Designing a minibinder against a bacterial methylated-DNA-[protein]-cysteine S-methyltransferase DNA-binding domain

The target is the methylated-DNA-[protein]-cysteine S-methyltransferase DNA binding domain-containing protein from Bacteria, and the sequence used may be one domain of it.

Target sequence: MYIFLMNILSFKSKLGWITINEKNEKIFSIKFGKSLKNNKNKILLATKKEIENFINRKLKKFTINLMIIGTPTQKKIWSQIQKIPYGKTKTYGEIAIKSNTSPRYVGKICGQNKNLIVIPCHRVIKKDGSIGGYSGMGGINLKKKLLKIEKYND

Starting minibinder: MKKKSAKELLDEFEQLIIEMSKSGNFDSFDAEYERLMKELDPIVEDLSDDELERLMKLMEAYHFLKEQQ

Predicted structure:
């Protein structure tokens, strides 16, 4: 548990409480949940604003500078997911092929997504078109809400 | 070629974190971290859920220590 000396902003959104962790001008995590610690800075406030604009259908592409942590294969998975455009989806199999791994492992890594919403694991769905599970704390209901936000935006 | 097990690699990674925590020079561990990533990556999809969680926490710890000066 080595999360000391991070800058933290916690705020309530339409999707629930969101907590952002930042260090050295990079976002380390975006997760659901409330934090009692709250030492905001300019980068955290800008990140909050982008997340709020996304939720309100005012933003389709994030400009947030993320600290991406992972093995080489995990980083390939994150990169392929980040390429999925707003309002579009890819299957676990499509991501797996591009990442030289298995669809099952792609699903596992989506469950480890530390940058919810911004790394758009909600855009990854099953081959049959069904939504599948969602690895964030909000579960499948959150994934449905995120996809609905994007599908109603022309 | 002799391949280390997931347990052996994760134990080595934990030892790296312990040594970094004792050291005032975090940059001296970059090569060892890169070796661990190179050896872990080929087996990463075969890790159990507990082993994957352990790996993710160790990588997070490495980056937190690097960012503390």
């Amino acid at each position: 548990m080595y999360i000391f000396l991070m800058n933290i902003l916690s705020f309530k959104s339409k999707l629930g409480w969101i907590t952002i962790n930042e260090k050295n001008e990079k976002i380390f995590s975006i997760k659901f949940g409330k934090s009692l610690k709250n030492n905001k800075n300019k980068i955290l406030l800008a990140t909050k604003k982008e997340i709020e604009n996304f939720i309100n259908r005012k933003l389709k592409k994030f400009t947030i500078n993320l600290m991406i942590i992972g093995t080489p294969t995990q980083k390939k998975i994150w990169s392929q997911i980040q390429k999925i455009p707003y309002g579009k989806t890819k299957t676990y199999g499509e991501i797996a092929i591009k990442s030289n791994t298995s669809p099952r492992y792609v699903g596992k890594i989506c469950g480890q997504n530390k940058n919810l919403i911004v790394i758009p694991c909600h855009r990854v769905i099953k081959k049959d078109g069904s939504i599948g599970g969602y690895s964030g704390m909000g579960g499948i209901n959150l994934k449905k809400k995120l996809l609905k936000i994007e599908k109603y935006n022309d | 070629m002799k391949k280390k097990s997931a347990k052996e690699l994760l134990d080595e990674f934990e030892q790296l974190i312990i040594e970094m925590s004792k050291s005032g020079n975090f940059d001296s561990f970059d090569a060892e971290y890169e070796r661990l990533m190179k050896e872990l990556d080929p087996i990463v999809e075969d890790l159990s859920d507990d082993e994957l969680e352990r790996l993710m926490k160790l990588m997070e710890a490495y980056h937190f220590l690097k960012e503390q000066q």

Every structure, contact and binding effect described here is inferred by computation; none has been observed in an experiment.

Trial 1 makes the edit F64V, in the binder's third helix. It comes out ahead of the starting design in the prediction, by a plain margin, and becomes the working design. Phe64 rests against the target's Met6 and Phe28; Val64 keeps Phe28 and touches Phe4 in place of Met6. Both side chains are hydrophobic, which suits this greasy patch of the target. A likely reason for the gain is that the smaller valine fits the patch with less crowding.

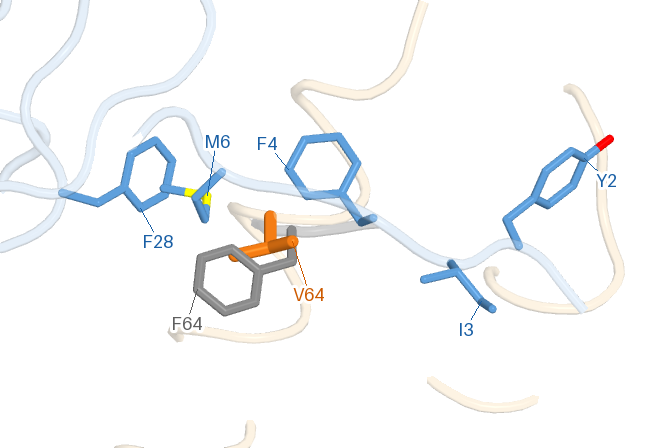
Close-up of F64V, with the old side chain in gray, the new one in orange and the target's Tyr2, Ile3, Phe4, Met6 and Phe28 in blue. Only one of the repeated predictions is pictured each time, with dashes for its possible hydrogen bonds; some don't hold up in repeat predictions, and the text doesn't count them.

Trial 2 combines V44I/S48E/H63G, touching helix 2, the loop after it and helix 3. The trio scores far below the working design, which stays as it was. Ile44 keeps Val44's contact with target Tyr105 and adds Thr73, while position 48 goes from grazing Lys108 to no lasting contact. His63 lies against Phe28, Met67 and Ile69, and Gly63 only brushes them. Glycine has no side chain to cover those residues, so H63G is a plausible contributor, but the edits were not separated.

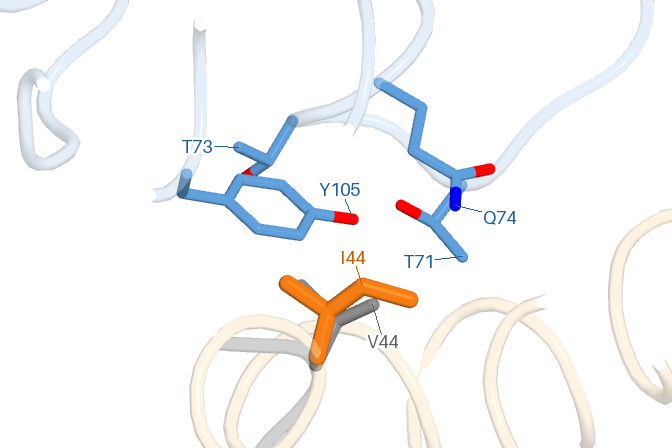
Close-up of V44I, with the target's Thr71, Thr73, Gln74 and Tyr105.

Trial 3 brings together L47F/H63D/Q68D. It underperforms the working design in silico, and none of the three is carried forward. Position 47 holds on to Lys108 through the binder's own backbone either way, so the new phenyl ring leaves that bond intact. Asp63 keeps only Met67 of the three hydrophobic residues that His63 covers. Asp68 gives up Phe4 for a salt bridge with Lys23, a sensible pairing of opposite charges. One reading is that the new charge pair does not repay the lost hydrophobic contact, though the edits cannot be told apart here.

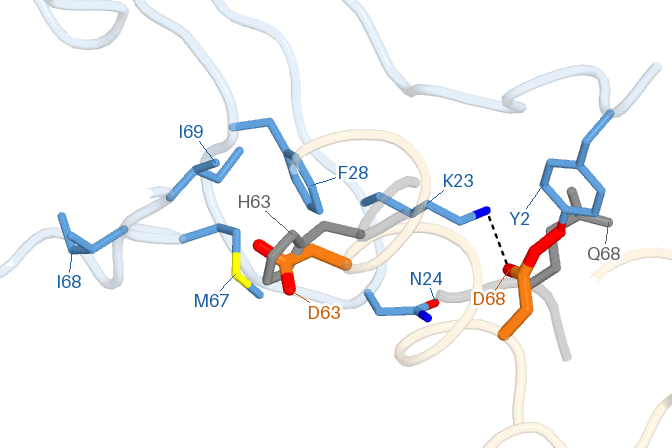
Close-up of H63D and Q68D, with the target's Tyr2, Lys23, Asn24, Phe28, Met67, Ile68 and Ile69.

Trial 4 tests E45F/M56H/E60Y, one edit in helix 2 and two in helix 3. The combination comes out behind the working design in the prediction and is dropped. Glu45 hydrogen-bonds to target Thr101 and lies against Tyr105; Phe45 keeps the tyrosine but cannot make the hydrogen bond. His56 gains a hydrogen bond to Gln112 and also touches Lys114, and Tyr60 reaches Phe28. The loss of a polar partner for Thr101 may outweigh these gains, but the trial does not isolate it.

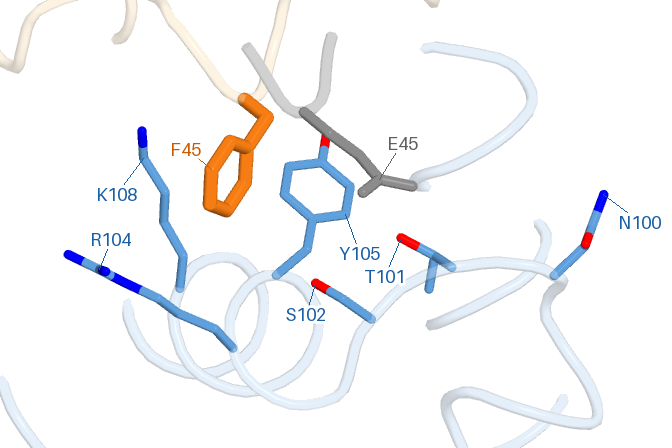
Close-up of E45F, with the target's Asn100, Thr101, Ser102, Arg104, Tyr105 and Lys108.

Trial 5 makes the edit E45Q by itself. It is predicted to be tolerated, level with the working design, which is kept. Gln45 preserves the hydrogen bond to Thr101 and the contact with Tyr105, and it also rests against Thr101. Glutamine is about the size of glutamate but carries no charge. The even result suggests that the negative charge matters little here, while the polar group is retained.

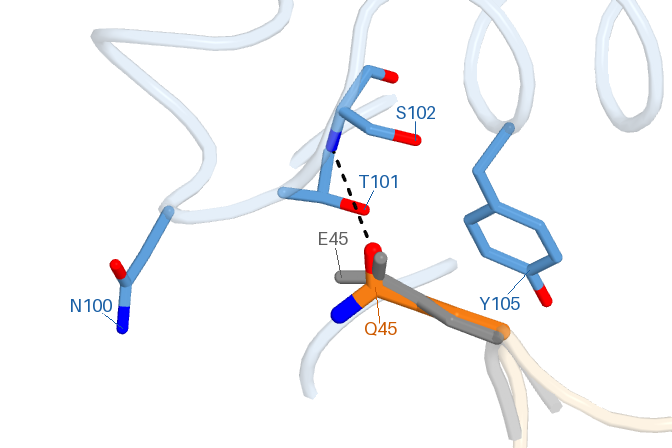
Close-up of E45Q, with the target's Asn100, Thr101, Ser102 and Tyr105.

Trial 6 joins D41L/E45V/E67Y. It is predicted to be highly damaging, and the working design stands. The model no longer places the binder reliably, so there are no new contacts to compare. What is at stake is clear from the old ones: Asp41 hydrogen-bonds to Thr71 and Thr73, including Thr73's backbone, Glu45 bonds to Thr101, and Glu67 bonds to Asn24 and forms a salt bridge with Lys26. All three edits remove an acidic side chain, two of them in favor of purely hydrophobic ones. Losing so much polar pairing at once probably contributes, without showing which loss matters most.

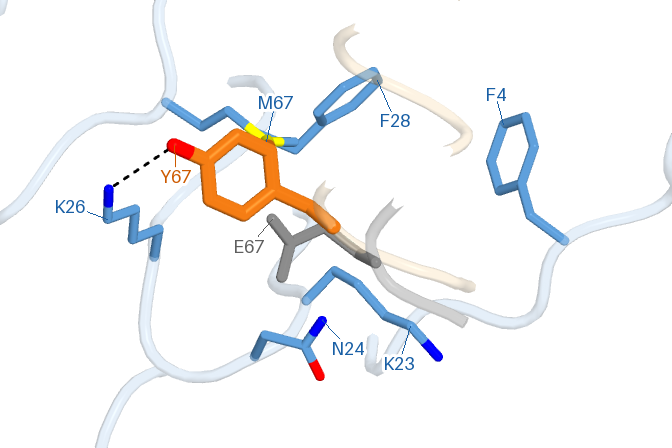
Close-up of E67Y, with the target's Phe4, Lys23, Asn24, Lys26, Phe28 and Met67.

Trial 7 makes the edit Q68N, near the binder's C-terminal end. The prediction puts it level with the working design, and it is not adopted. Gln68 lies against Phe4; the shorter Asn68 instead hydrogen-bonds to Lys23 and rests against it. Nearby, Glu67 picks up extra contact with Lys26. One modest contact seems to be exchanged for another, which would fit the flat outcome.

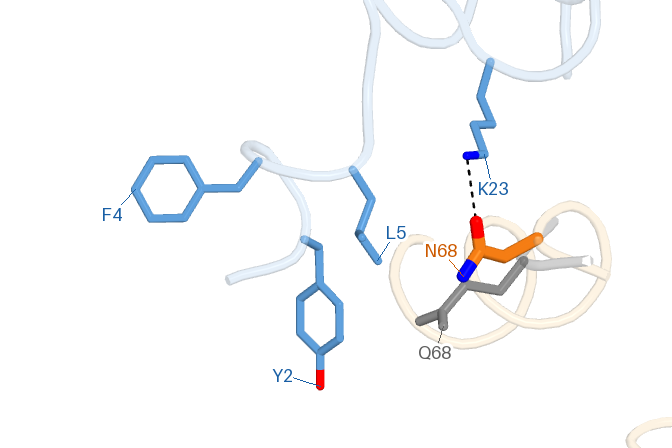
Close-up of Q68N, with the target's Tyr2, Phe4, Leu5 and Lys23.

Trial 8 sets E45D/L52W/L55I together. The design falls far behind the working design in the prediction, and nothing is carried forward. Asp45 loses the bond to Thr101 but forms salt bridges with Arg104 and Lys108. Trp52 keeps Ile109, leaves Lys108, and adds Gln74 and Gln112, the latter with a hydrogen bond. Ile55 loses the light touch that Leu55 has on Thr71 and Gln74, and Met56 comes away from Gln112. On paper the new contacts look generous, so they do not explain the drop; the bulk of tryptophan may disturb the packing around it, but that is only a guess.

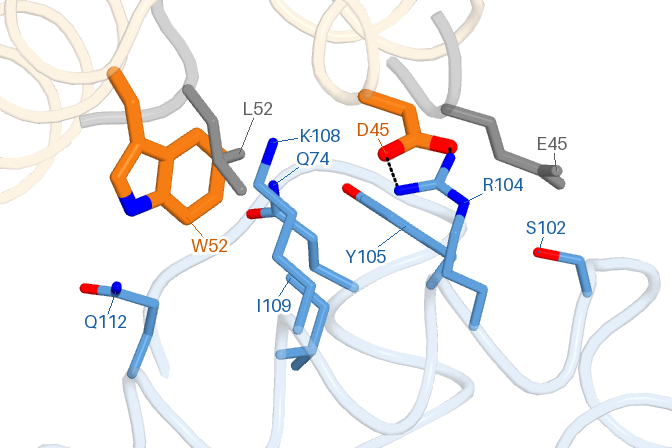
Close-up of E45D and L52W, with the target's Gln74, Ser102, Arg104, Tyr105, Lys108, Ile109 and Gln112.

Trial 9 pairs two helix 3 edits with one in helix 2, as E45R/L55A/E67Y. It scores below the working design, which is retained. Arg45 still lies against Tyr105 but loses the hydrogen bond to Thr101. Ala55 has no lasting contact, where Leu55 had a slight one. Tyr67 keeps contact with Asn24 and Met67 but gives up the hydrogen bonds to Asn24 and the salt bridge with Lys26. A neutral ring cannot replace an acid beside a lysine, which is one likely part of the cost.

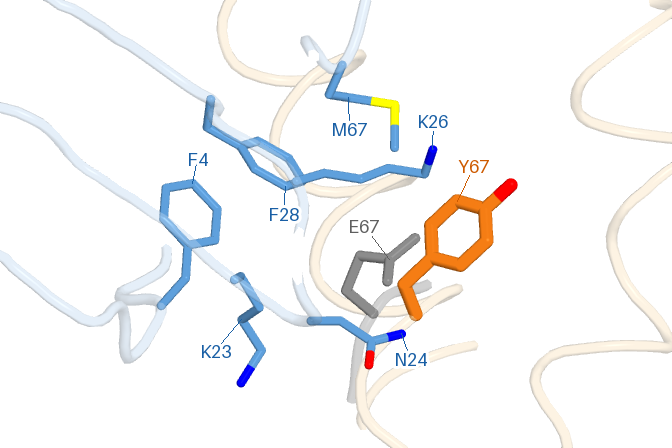
Close-up of E67Y, with the target's Phe4, Lys23, Asn24, Lys26, Phe28 and Met67.

Trial 10 introduces L47F/E60N/H63W. The three together are predicted to be tolerated, with no real change from the working design, which remains in place. Phe47 retains the backbone hydrogen bond to Lys108, and Asn60 only skims Phe28 and Ile69. Trp63 covers the same Phe28, Met67 and Ile69 as His63. Around them, Ala61 gains Phe4 while Glu67 loses its packing against Asn24 and Met67. A large aromatic ring appears compatible with the hydrophobic surface at position 63, at least in this company.

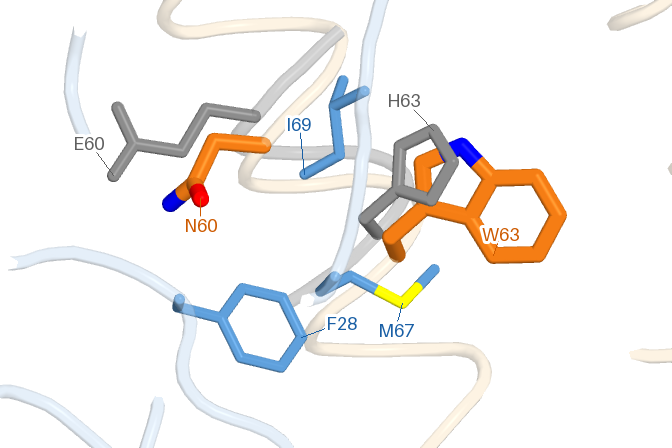
Close-up of H63W and E60N, with the target's Phe28, Met67 and Ile69.

Trial 11 combines S21Y/M37I/E45Q, in helix 1 and helix 2. It outperforms the working design in silico by a plain margin, so all three edits are carried forward with F64V. Tyr21 has no lasting contact with the target, where Ser21 only grazed Tyr2. Ile37 stays on Thr71, as Met37 did, and adds Pro72. Gln45 again bonds to Thr101 and touches both Thr101 and Tyr105. Val44 also reaches Thr73, though Glu67 loses Met67. Since E45Q alone was neutral, the gain probably involves S21Y, M37I or the combination; the added hydrophobic contact makes M37I a reasonable candidate, not a proven one.

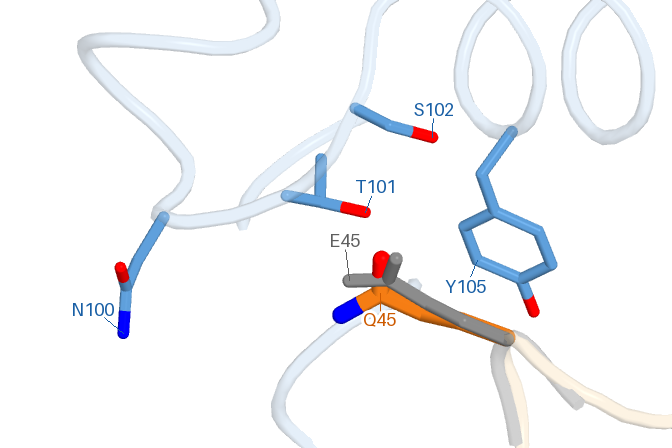
Close-up of E45Q, with the target's Asn100, Thr101, Ser102 and Tyr105.

Trial 12 makes the edit L47F alone, in the loop between helices 2 and 3. It ranks about even with the working design and is not taken up. Leu47 merely grazes Lys108 in this version of the binder, whereas Phe47 has a backbone hydrogen bond to it. Meanwhile Val44 loses its contact with Thr73. The small gain and small loss may cancel, and the phenyl ring itself brings no evident new contact.

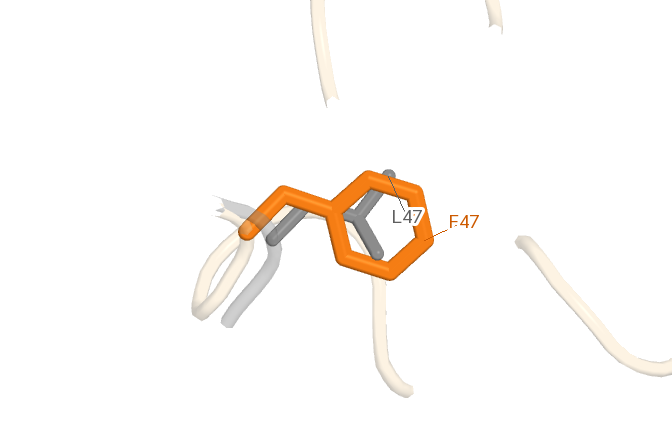
Close-up of L47F, where no target residue is close enough to be drawn.

Trial 13 groups K57E/E67S/Q68N, all toward the C-terminal part of the binder. The prediction finds no meaningful change, and the working design is kept. Glu57 just brushes Tyr2, where Lys57 had no lasting contact. Ser67 loses the salt bridge with Lys26 and the side-chain bond to Asn24, but its backbone still bonds to Asn24 and it rests against Lys23. Asn68 reduces Gln68's contact with Leu5 to a light one. The contacts alone would suggest a loss; the retained backbone bond may soften it, or another edit may compensate.

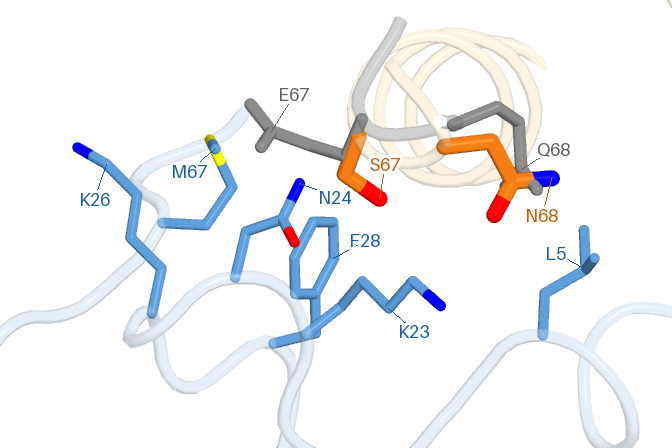
Close-up of E67S and Q68N, with the target's Leu5, Lys23, Asn24, Lys26, Phe28 and Met67.

Trial 14 makes the edit E60D, in helix 3. It is predicted to be tolerated, neither better nor worse than the working design, which does not change. Glu60 only skims Ile69, while Asp60 forms a salt bridge with Lys114. The pairing of opposite charges is sound, yet it earns no visible benefit, perhaps because it lies outside the contacts that matter most.

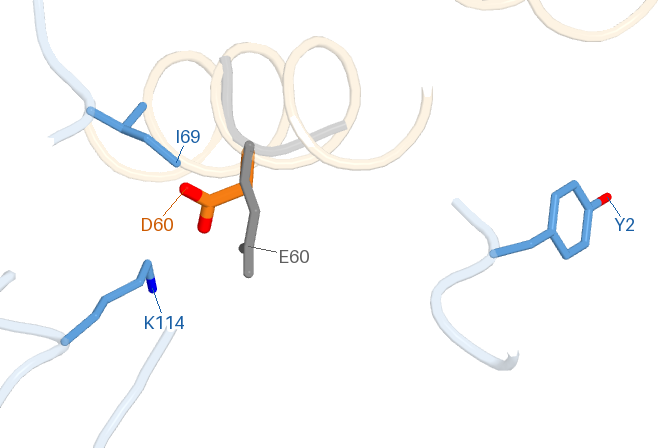
Close-up of E60D, with the target's Tyr2, Ile69 and Lys114.

Trial 15 puts V44L/M56Q/M59L together. The result scores far below the working design, and the edits are discarded. Leu44 touches Thr71 and Gln74 as well as Thr73 and Tyr105. Gln56 stays on Gln112 and hydrogen-bonds to Gln74, and Gln45 gains a bond to Ser102. Leu59 keeps Gly70 but loses Thr71. Apart from that last loss the contacts look richer, so they do not account for the size of the fall.

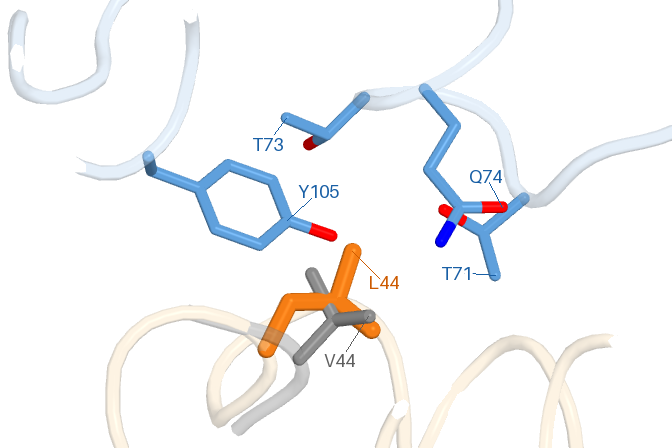
Close-up of V44L, with the target's Thr71, Thr73, Gln74 and Tyr105.

Trial 16 makes the edit A61V, in helix 3. It comes out level with the working design in the prediction and is not adopted. Ala61 lies against Tyr2, but Val61 has no lasting contact with the target. Both are small and hydrophobic. That the loss goes unpunished suggests the contact with Tyr2 from this position contributes little.

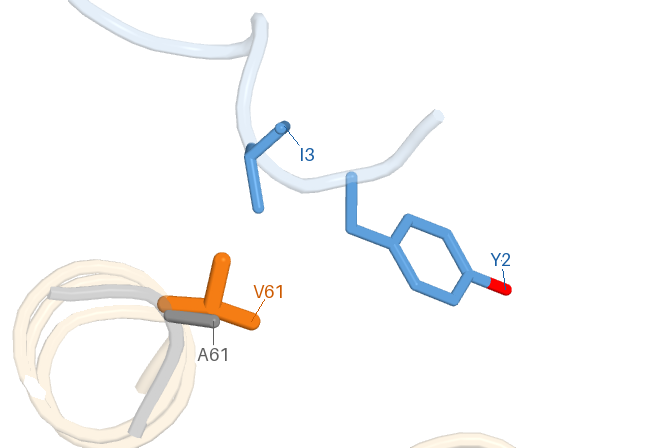
Close-up of A61V, with the target's Tyr2 and Ile3.

Trial 17 makes the edit I37G, in helix 2. It is predicted to be damaging, by a plain margin, and Ile37 stays. The isoleucine rests against Thr71 and Pro72, which Gly37 only skims. Val44 also loses Thr73, while His63 gains Phe28. Because this edit stands alone, the drop belongs to it: glycine removes the hydrophobic side chain, and it may also loosen the helix.

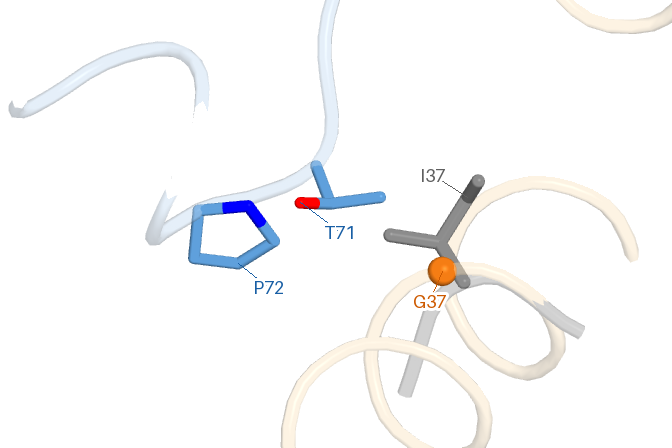
Close-up of I37G, with the target's Thr71 and Pro72.

Trial 18 joins I37L/Q45F/L55Y. It falls far short of the working design in the prediction, and none of it is kept. The model finds no trustworthy placement for the binder, so the new contacts cannot be read. Before the edits, Ile37 covers Thr71 and Pro72, Gln45 bonds to Thr101, and Leu55 makes slight contact with Thr71 and Gln74. Phenylalanine cannot replace glutamine's hydrogen bond, which may be part of the problem, but the trial leaves the shares of the three edits unresolved.

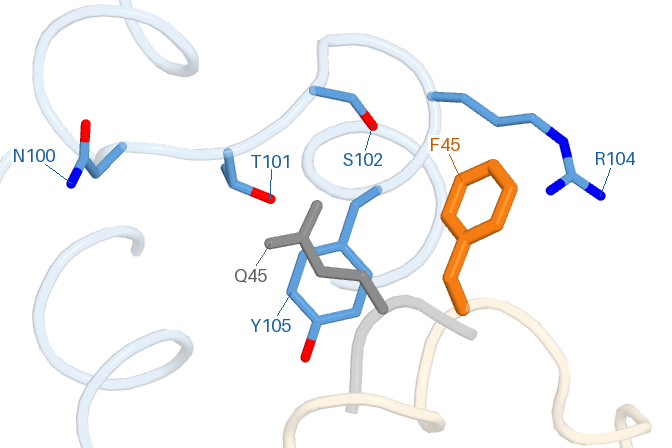
Close-up of Q45F, with the target's Asn100, Thr101, Ser102, Arg104 and Tyr105.

The best design overall is the one set in trial 11, which carries S21Y/M37I/E45Q/F64V and is predicted to be plainly better than the starting design.

Final design: MKKKSAKELLDEFEQLIIEMYKSGNFDSFDAEYERLIKELDPIVQDLSDDELERLMKLMEAYHVLKEQQ

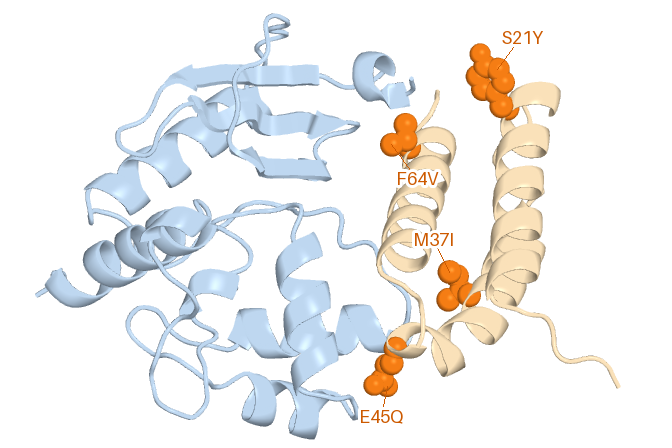
The whole final complex, with the target in pale blue, the binder in pale orange, and the side chains that differ from the start as orange spheres.

For this target, the predictions favor a binder that meets it with two helices, mixing compact hydrophobic side chains with well-placed polar ones. In helix 2, position 37 needs a hydrophobic side chain against Thr71 and Pro72. Isoleucine serves there and glycine is predicted to cost binding; leucine appeared only in a failed combination. Position 45 favors a side chain that can hydrogen-bond to Thr101 while resting against Tyr105. Glutamate and glutamine do this about equally well, whereas every combination placing phenylalanine, valine, arginine or aspartate there fell behind. Asp41, bonded to Thr71 and Thr73, looks worth keeping, though its only replacement came with other edits.

In helix 3, position 64 favors valine over phenylalanine against the target's hydrophobic patch around Phe28. Position 63 seems to want a side chain that covers Phe28, Met67 and Ile69: histidine and tryptophan fit, while glycine and aspartate occurred only in losing combinations. Glu67 suits Asn24 and Lys26, and tyrosine there went with losses, yet serine was tolerated in company, so the acid is helpful at most and not shown to be essential. Asp49, facing Lys108, was never varied.

Some positions are forgiving. Phenylalanine at 47, aspartate at 60, valine at 61 and asparagine at 68 each left the prediction unchanged when tried alone. More caution is due at 44, 52, 55, 56 and 59, where every substitution tried sat in a combination that lost ground, so the blame is shared and uncertain. The broader lesson is to avoid stripping out the polar partners of the threonines, and not to judge an edit by added contacts alone, since several designs with new salt bridges or hydrogen bonds were still predicted to be worse.